User: The target is the Cdc25 phosphatase Ibp1 from Dimargaritaceae.

Target sequence: MTSSAYITEYIDHDELARLVRDPSNVPGKDYLVIDVRTDDYAGGHIPHGLNVPAHQFRDFVPYILTNYATVPLFVVHCALSQVRGPKSARILREILADRAPTGPDAVKPQVKVLRGGITQWVQEYRNDAQLIAEFDHELWDGERDY

Starting antibody Fv, numbered sequentially along each chain: VH: QVQLQESGPGLVKPSETLSLTCTVSGFSGLGLLYHWVRQAPGKGLEWLGVITDDGDTNYNTPFTSRLTISVDTSKNQFSLKLSSVTAADTAVYYCARTDFTANFHWGQGTLVTVSS VL: EIVLTQSPDFQSVTPKEKVTITCRASQSLFNNAHWYQQKPDQSPKLLIKHATQLMSGIPSRFSGSGSGTDFTLTINSLEAEDAATYYCQQILEMPVTFGQGTKLEIK

Here is the predicted structure of the unmutated complex.
């Protein structure tokens, strides 16, 4: 039984925030944030990541493998990281496991889910332009119809 | 205002399948999560599972072999099927929707009794 | 799975008294503990979200506090209508879990 393929690994918002704030960590090289929100993407996002809608995620994995082949950490999330985020992370982790290199220089990327998704991130960091791009307070302050 | 209403048979025989539908009205917003929660008489709340508009699911571990949640977005409905029921599955069944800020909006609940 | 443990399971309380209900999580929730009130034959009603945020229309005698693993719901001056069962909840990670509930009765 390959336990890592069936267990969601999480990263908490404060650890990711430290990675994003550190200028020695280059997004797209040292880590990559993948936001799998769909029509709910608006209102702010983590800077320098990719938006890959969850329903297209499996078809997009070849692009990730080609363009981000050496990235050691992928952080996947959706709005709340309850369904779309964990599913997409599992897809990526399974594909990476199937293609694991066997040479002496092999690097196995980590795939983690941002716990609490963008909703927790906005709660913590909405006033920090280093950590949230294109913030729209009207969407978060109860201006949306639910 | 968002409103949720459960519907389905209130009595189910042992070993059969419990089937419920939740109709969502006043719907607006996207990327939402739709849940089933139950409460046995005199007991606490037990989360069963969740579905997205795209049909992706996450089931609570004890129910993974018996539970199916499905969605029909053209009818603004999602449904619950729980197979091989016993008296232990007698409960009030709630549907609920998670809003964008992680709050549950609950249906009224419907009692399902499993009895011969 | 994040286990939520409430205390007490049951409390009989005199009107006007202060009531404190606690919820302990098996791992940190940050501020993501939510409190519900449930009266007989009714759906759960959200009182407090994210540990401390009182929902619109909920009386100011209700308050919430805590962070990390320890959370508290407080009713400062109990009224007869507050007789109900109270649940804490987390939806930070799946599965969604609830505390076992705290039943309040009026003496």
């Amino acid at each position: 039984m390959t336990s890592s393929a069936y267990i969601t690994e999480y990263i908490d918002h404060d650890e990711l925030a430290r990675l994003v704030r550190d200028p020695s960590n280059v997004p797209g090289k040292d880590y990559l944030v993948i936001d799998v929100r769909t029509d709910d993407y608006a209102g702010g996002h983590i800077p320098h990541g990719l938006n890959v809608p969850a329903h297209q995620f499996r078809d997009f994995v070849p692009y990730i493998l080609t363009n981000y082949a050496t990235v050691p950490l992928f952080v996947v999330h959706c709005a709340l990281s309850q369904v779309r985020g964990p599913k997409s992370a599992r897809i990526l982790r399974e594909i990476l496991a199937d293609r694991a290199p066997t040479g002496p220089d092999a690097v196995k990327p980590q795939v983690k889910v941002l716990r609490g998704g963008i909703t927790q991130w906005v709660q913590e960091y909405r006033n920090d332009a280093q950590l949230i791009a294109e913030f729209d307070h009207e969407l978060w302050d109860g201006e949306r119809d639910y | 205002q968002v409103q949720l209403q459960e519907s389905g048979p209130g009595l189910v025989k042992p070993s059969e399948t419990l089937s419920l539908t939740c109709t969502v009205s006043g719907f607006s917003g996207l990327g939402l999560l739709y849940h089933w929660v139950r409460q046995a008489p005199g007991k606490g709340l037990e989360w069963l599972g969740v579905i997205t508009d795209d049909g992706d699911t996450n089931y609570n571990t004890p129910f993974t072999s018996r539970l199916t949640i499905s969605v029909d977005t053209s009818k603004n409905q999602f449904s619950l099927k729980l197979s091989s029921v016993t008296a232990a599955d007698t409960a009030v069944y709630y549907c609920a929707r998670t809003d964008f800020t992680a709050n549950f909006h609950w249906g009224q609940g419907t009692l399902v009794t499993v009895s011969s | 799975e994040i286990v939520l443990t409430q205390s007490p399971d049951f409390q009989s309380v005199t009107p006007k008294e202060k009531v404190t209900i606690t919820c302990r999580a098996s791992q940190s929730l940050f501020n993501n503990a939510h409190w519900y009130q449930q009266k007989p034959d009714q759906s759960p009603k959200l009182l407090i979200k994210h540990a401390t945020q009182l929902m619109s229309g909920i009386p100011s005698r209700f308050s919430g506090s805590g962070s990390g693993t320890d959370f508290t719901l407080t009713i400062n001056s109990l009224e007869a209508e507050d007789a109900a069962t109270y649940y804490c909840q987390q939806i930070l990670e799946m599965p969604v879990t609830f505390g076992q509930g705290t039943k309040l009765e009026i003496k």

None of these binders was made or tested, so all structures and outcomes are predictions. How does heavy-chain T101Y compare with the start?

Advisor: It is about level by the score, so the start remains the current lead. In CDR-H3, Thr101 only grazes target Thr119, whereas tyrosine hydrogen-bonds to the backbone of target Leu139, Gly142 and Arg144 and rests against Glu143. Losses elsewhere may offset this: heavy-chain Phe100 gives up its backbone hydrogen bond to target Thr119, and light-chain His50 its packing against target Gln123.

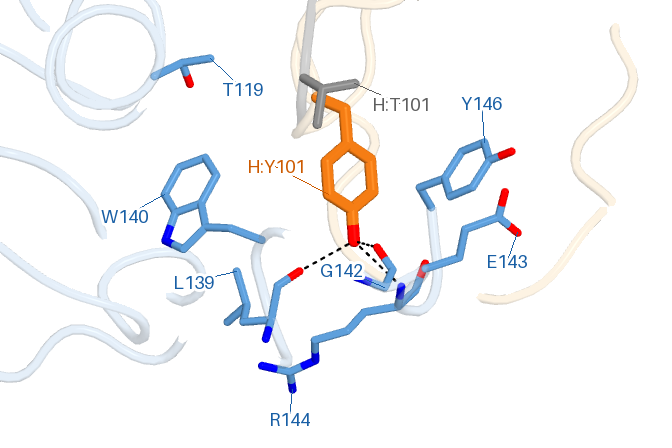
Heavy-chain T101Y, with the old side chain gray, the new one orange and target residues blue, including Thr119, Leu139, Gly142 and Arg144. The close-ups each come from a single predicted structure, whose polar contacts are dashed; some don't hold up in repeat predictions, and the text doesn't count them.

User: What about light-chain L92V/E93Q in CDR-L3?

Advisor: This design is far inferior by the score. In the lead, Leu92 lies against target Arg115 while Glu93 forms a salt bridge to it. Shortening one and neutralizing the other could weaken both contacts, but there is no reliable model of the new complex, and neither replacement can be singled out.

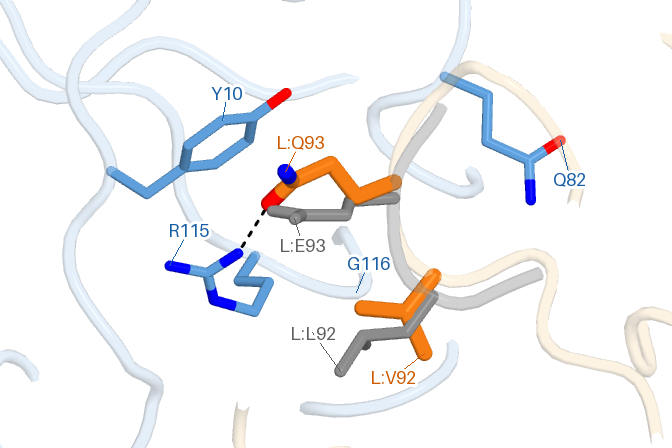
Light-chain L92V/E93Q with target Tyr10, Gln82, Arg115 and Gly116.

User: And heavy-chain T52S in CDR-H2?

Advisor: By the score, it is inferior. Thr52 sits against target Val83, and serine lacks the methyl group that probably suits this nonpolar neighbor. The new pose is too uncertain to confirm that.

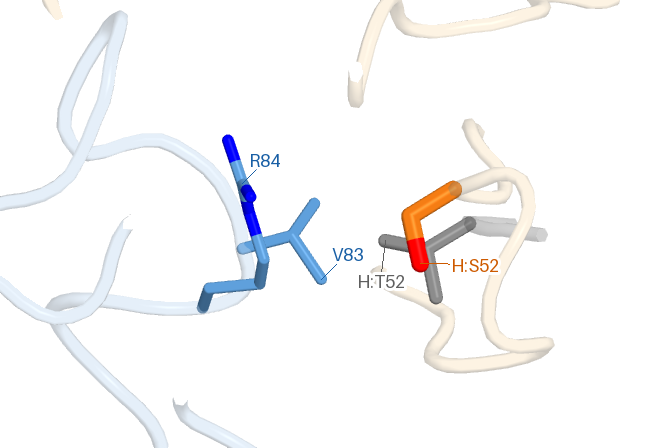
Heavy-chain T52S with target Val83 and Arg84.

User: How does heavy-chain D56S, in the same loop, fare?

Advisor: It comes out far inferior by the score. Asp56 lies against target Lys87 and forms a salt bridge that neutral serine cannot make. That loss is a plausible cause, although the design cannot be placed confidently on the target.

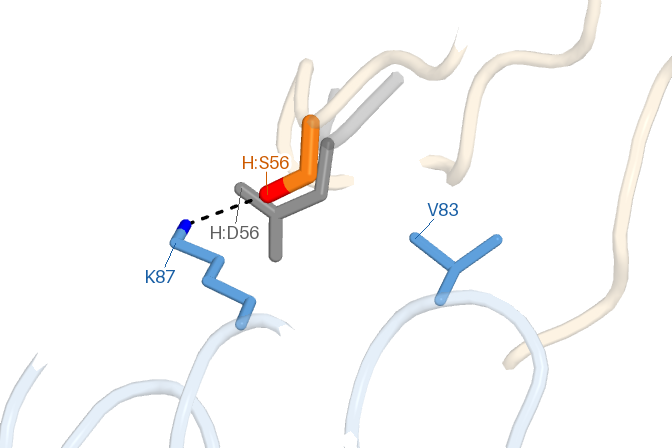
Heavy-chain D56S with target Val83 and Lys87.

User: What happens with nearby heavy-chain D54N?

Advisor: The design is inferior by the score. Asp54 only brushes target His55, and the neutral amide yields no dependable pose, so the contacts leave this result unexplained.

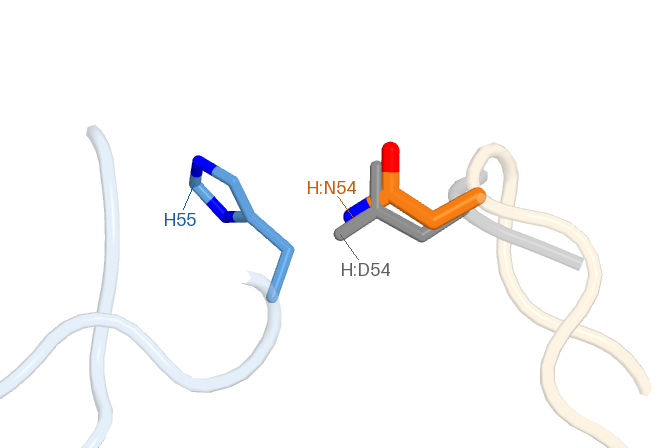
Heavy-chain D54N with target His55.

User: What does heavy-chain T52Y do?

Advisor: It gives an inferior design by the score, with an uncertain binding geometry. An aromatic ring may be too bulky where Thr52 meets target Val83. Together with the serine result, this suggests that threonine's size and branching suit the site.

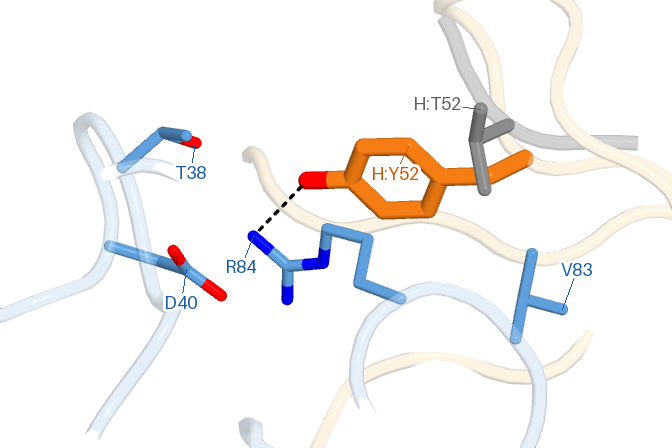
Heavy-chain T52Y with target Thr38, Asp40, Val83 and Arg84.

User: How about light-chain M94P in CDR-L3?

Advisor: It is superior by the score and becomes the current lead. Proline keeps methionine's contact with target Gln82. Light-chain Glu93 now also nestles against target Arg115, while heavy-chain Leu33 loses contact with target Val83. Proline restricts the backbone, so it may hold the loop in a shape that suits this surface.

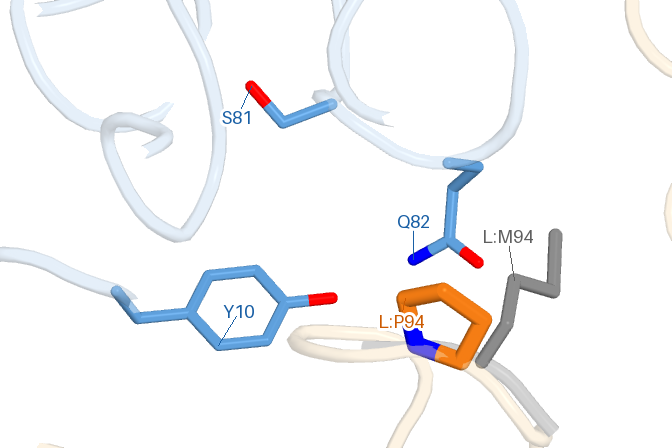
Light-chain M94P with target Tyr10, Ser81 and Gln82.

User: On this lead, what does heavy-chain D56S give?

Advisor: The result is inferior by the score. Aspartate's salt bridge and close contact with target Lys87 disappear, and serine only skims target Val83 and Lys87. Setbacks in both backgrounds suggest that the charge pair matters.

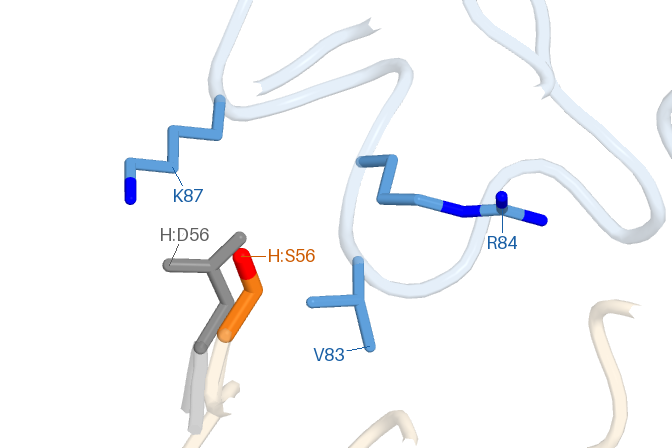
Heavy-chain D56S with target Val83, Arg84 and Lys87.

User: And heavy-chain T101R?

Advisor: Far superior by the score, this design becomes the current lead. Thr101 has no persistent target contact, but arginine hydrogen-bonds to the backbone of target Leu139, Trp140, Gly142 and Arg144 and lies against Trp140 and Tyr146. Heavy-chain Leu30 also gains contact with target Asp40 and Tyr146, and heavy-chain Arg97 bonds to that tyrosine's backbone.

Arginine's long side chain ends in several hydrogen-bond donors, well suited to backbone carbonyls. Since tyrosine reaches much of the same backbone without benefit, the advantage may come from combining a fuller network with contact against the target's aromatic rings.

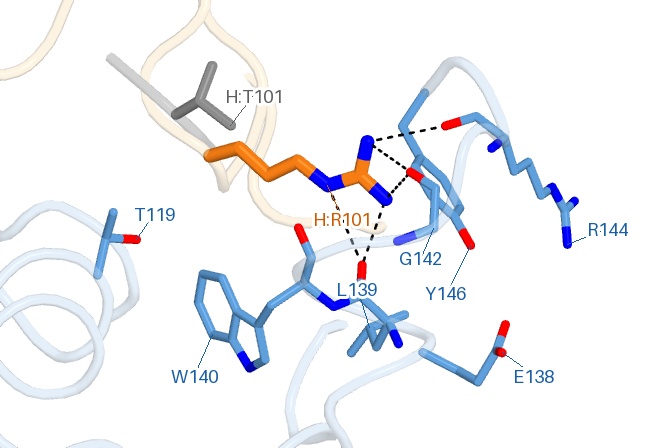
Heavy-chain T101R with target residues including Leu139, Trp140, Gly142, Arg144 and Tyr146.

User: What comes of light-chain I91L/L92I?

Advisor: The pair is superior by the score and is carried forward. In CDR-L3, position 91 keeps its backbone hydrogen bond to target Gln82. Position 92 still touches target Arg115 and bonds backbone to backbone with Gly116, but no longer meets Gln120. Elsewhere, heavy-chain Val2 and Phe27 gain contact with target Asp145 and Tyr146 respectively, and heavy-chain Ser28 hydrogen-bonds to target Arg144. Altered branching may adjust how the whole antibody sits, though neither replacement can be credited alone.

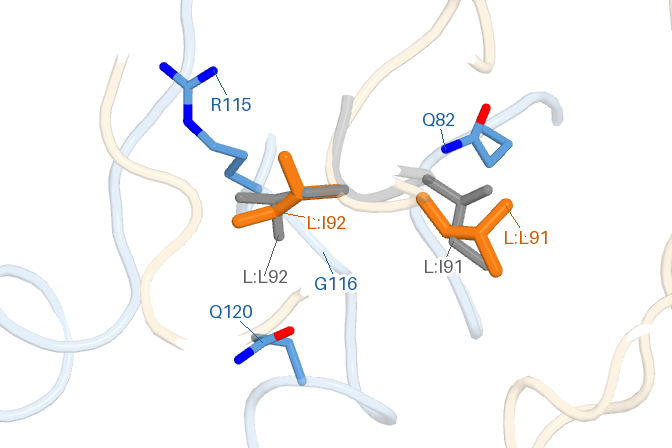
Light-chain I91L/L92I with target Gln82, Arg115, Gly116 and Gln120.

User: How does heavy-chain R101T compare?

Advisor: By the score, it is far inferior to the current lead. Threonine still touches target Trp140 but loses arginine's backbone network and its contact with target Tyr146. Heavy-chain Phe27 also leaves that tyrosine, and heavy-chain Ser28 loses its hydrogen bonds to target Arg144 and Asp145. Arginine thus appears to hold the target's C-terminal stretch where CDR-H1 can reach it.

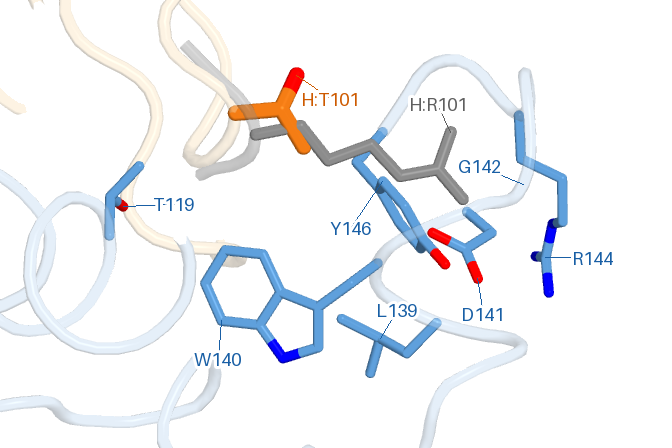
Heavy-chain R101T with target residues including Leu139, Trp140, Gly142, Arg144 and Tyr146.

User: What about light-chain F30S in CDR-L1?

Advisor: The score is essentially unchanged, and the lead stays. Phenylalanine covers target Asp12, His13 and Asp14, while serine hydrogen-bonds to target His13 and Glu124. Heavy-chain Val2 loses contact with target Asp145. On this polar patch, hydrogen bonds seem able to stand in for the ring.

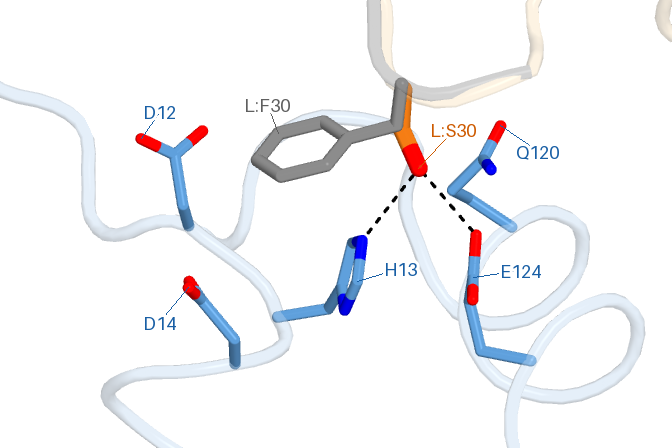
Light-chain F30S with target Asp12, His13, Asp14, Gln120 and Glu124.

User: And heavy-chain V50K together with light-chain I92L?

Advisor: That combination is far inferior by the score. In CDR-H2, Val50 hardly reaches target Val83, whereas lysine presses against target Gln82 and Val83 and hydrogen-bonds to the glutamine. Light-chain Leu92 keeps contact with target Arg115 but lacks the backbone bond to Gly116.

Heavy-chain Val2 and Asp56 gain interactions, but heavy-chain Asn58 loses its bond to target Gln82, heavy-chain Thr98 leaves target Leu80, and light-chain Phe30 leaves target Asp14. A long, charged lysine may crowd this region, though its effect is not isolated.

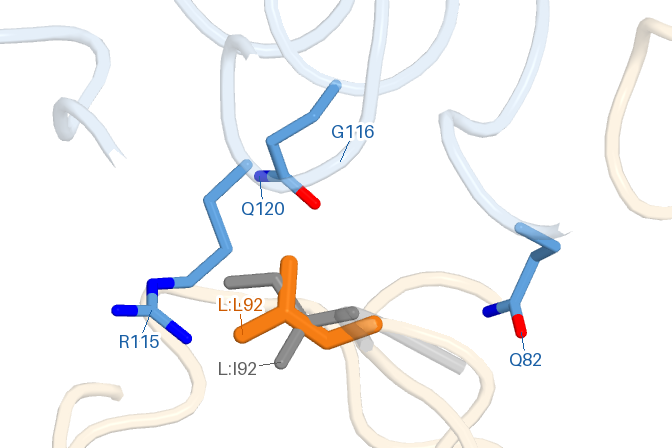
Light-chain I92L with target Gln82, Arg115, Gly116 and Gln120.

User: What does heavy-chain L30V do in CDR-H1?

Advisor: It roughly ties with the lead by the score and is not kept. Leucine touches target Asp40 and Tyr146, and the shorter valine touches target Asp39 and Asp40, apparently an even trade.

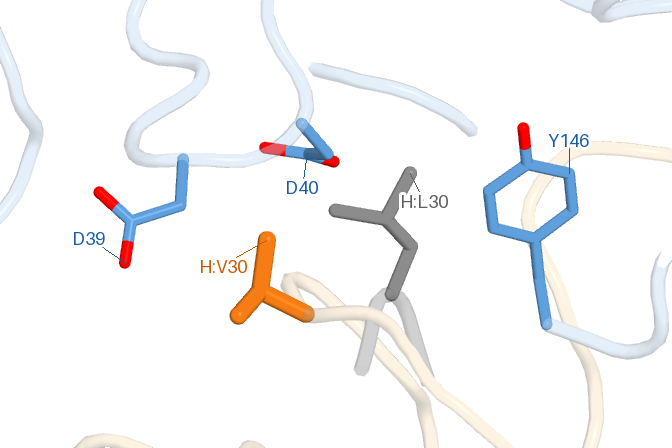
Heavy-chain L30V with target Asp39, Asp40 and Tyr146.

User: How about heavy-chain L32E in that loop?

Advisor: The design is comparable by the score, so the lead stands. Neither side chain engages the target consistently, which may explain why a charge is tolerated. Heavy-chain Leu30 gains a backbone hydrogen bond to target Asp39, while heavy-chain Val2, Phe27 and Ser28 lose interactions with the target's C-terminal stretch.

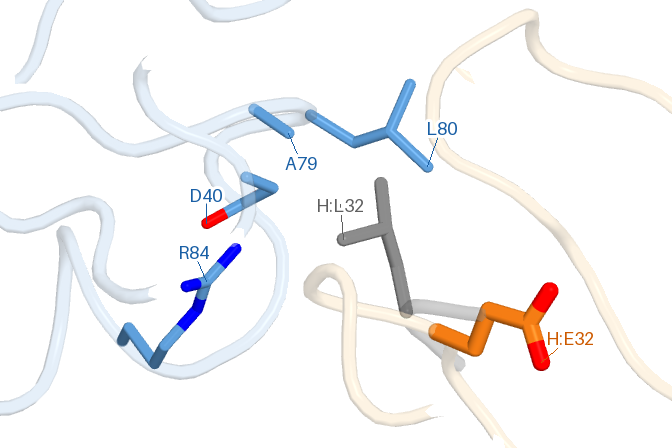
Heavy-chain L32E with target Asp40, Ala79, Leu80 and Arg84.

User: What happens with light-chain F30H/P94E?

Advisor: It is inferior by the score. Histidine keeps the ring contacts with target Asp12 and His13 and hydrogen-bonds to both, but loses Asp14. Glutamate exchanges proline's contact with target Gln82 for hydrogen bonds to target Thr8 and Tyr10, contact with Pro86 and a salt bridge to Arg90. These added contacts do not explain the decline. Losing proline's rigidity may contribute, but either replacement could be responsible.

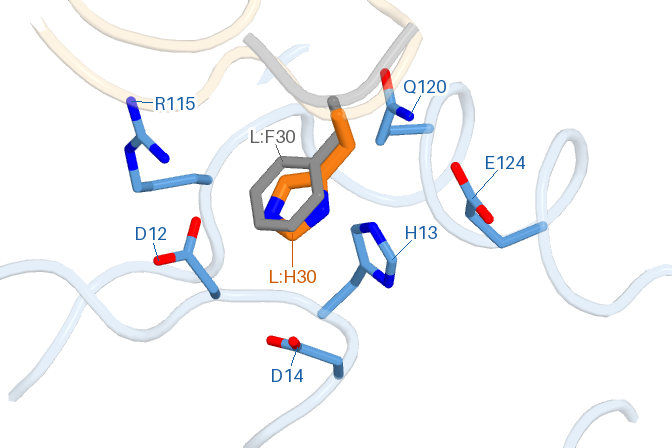
Light-chain F30H with target residues including Asp12, His13 and Asp14.

User: And heavy-chain S28I/F100M?

Advisor: By the score, this design is inferior to the lead. In CDR-H1, Ser28 touches target Arg144 and hydrogen-bonds to it and to the backbone of Asp145, while nonpolar isoleucine makes no lasting contact. In CDR-H3, methionine preserves Phe100's backbone bond to target Thr119 and its contacts with Leu139 and Trp140, but misses Tyr146. Heavy-chain Phe27 loses that tyrosine too, although heavy-chain Arg101 gains contact with target Gly142. A looser hold on the target's tail is a plausible cause, with each replacement's share unknown.

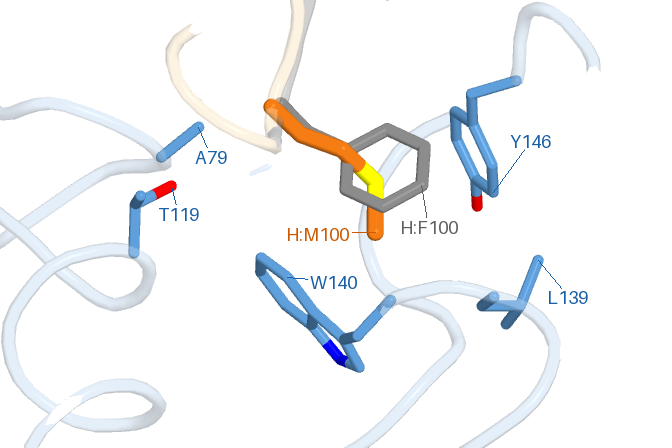
Heavy-chain F100M with target Ala79, Thr119, Leu139, Trp140 and Tyr146.

User: Which design is best overall?

Advisor: The one carrying heavy-chain T101R and light-chain I91L/L92I/M94P. It is far superior to the start by the score, and its interface is predicted with confidence.

Its sequence: VH: QVQLQESGPGLVKPSETLSLTCTVSGFSGLGLLYHWVRQAPGKGLEWLGVITDDGDTNYNTPFTSRLTISVDTSKNQFSLKLSSVTAADTAVYYCARTDFRANFHWGQGTLVTVSS VL: EIVLTQSPDFQSVTPKEKVTITCRASQSLFNNAHWYQQKPDQSPKLLIKHATQLMSGIPSRFSGSGSGTDFTLTINSLEAEDAATYYCQQLIEPPVTFGQGTKLEIK

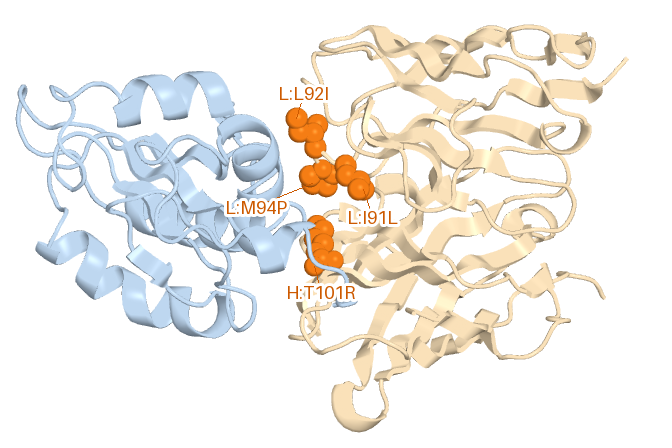
The whole final complex, with the target pale blue, the binder pale orange and side chains that differ from the start as orange spheres.

User: What does this target want from a binder?

Advisor: Above all, the predictions favor arginine at heavy-chain 101, bonding to the backbone of the target's C-terminal stretch and lying against its Trp140 and Tyr146. Heavy-chain Ser28 and aromatic Phe100 appear to support that hold. In CDR-H2, they favor the small, branched Thr52 against target Val83, the acidic Asp56 opposite target Lys87 and, for unclear reasons, aspartate at heavy-chain 54.

On the light chain, they favor Pro94 beside target Gln82 and the aliphatic Leu91 and Ile92 as a pair, with Glu93 probably supplying a useful charge opposite target Arg115. Light-chain 30 and heavy-chain 30 and 32 tolerate the single replacements tried.

The predictions argue against threonine or tyrosine in place of the heavy-chain arginine at 101, neutralizing heavy-chain Asp54 or Asp56, shrinking or enlarging heavy-chain Thr52, and possibly lysine at heavy-chain 50. Extra hydrogen bonds alone do not ensure better predicted binding, especially when existing contacts are lost in exchange.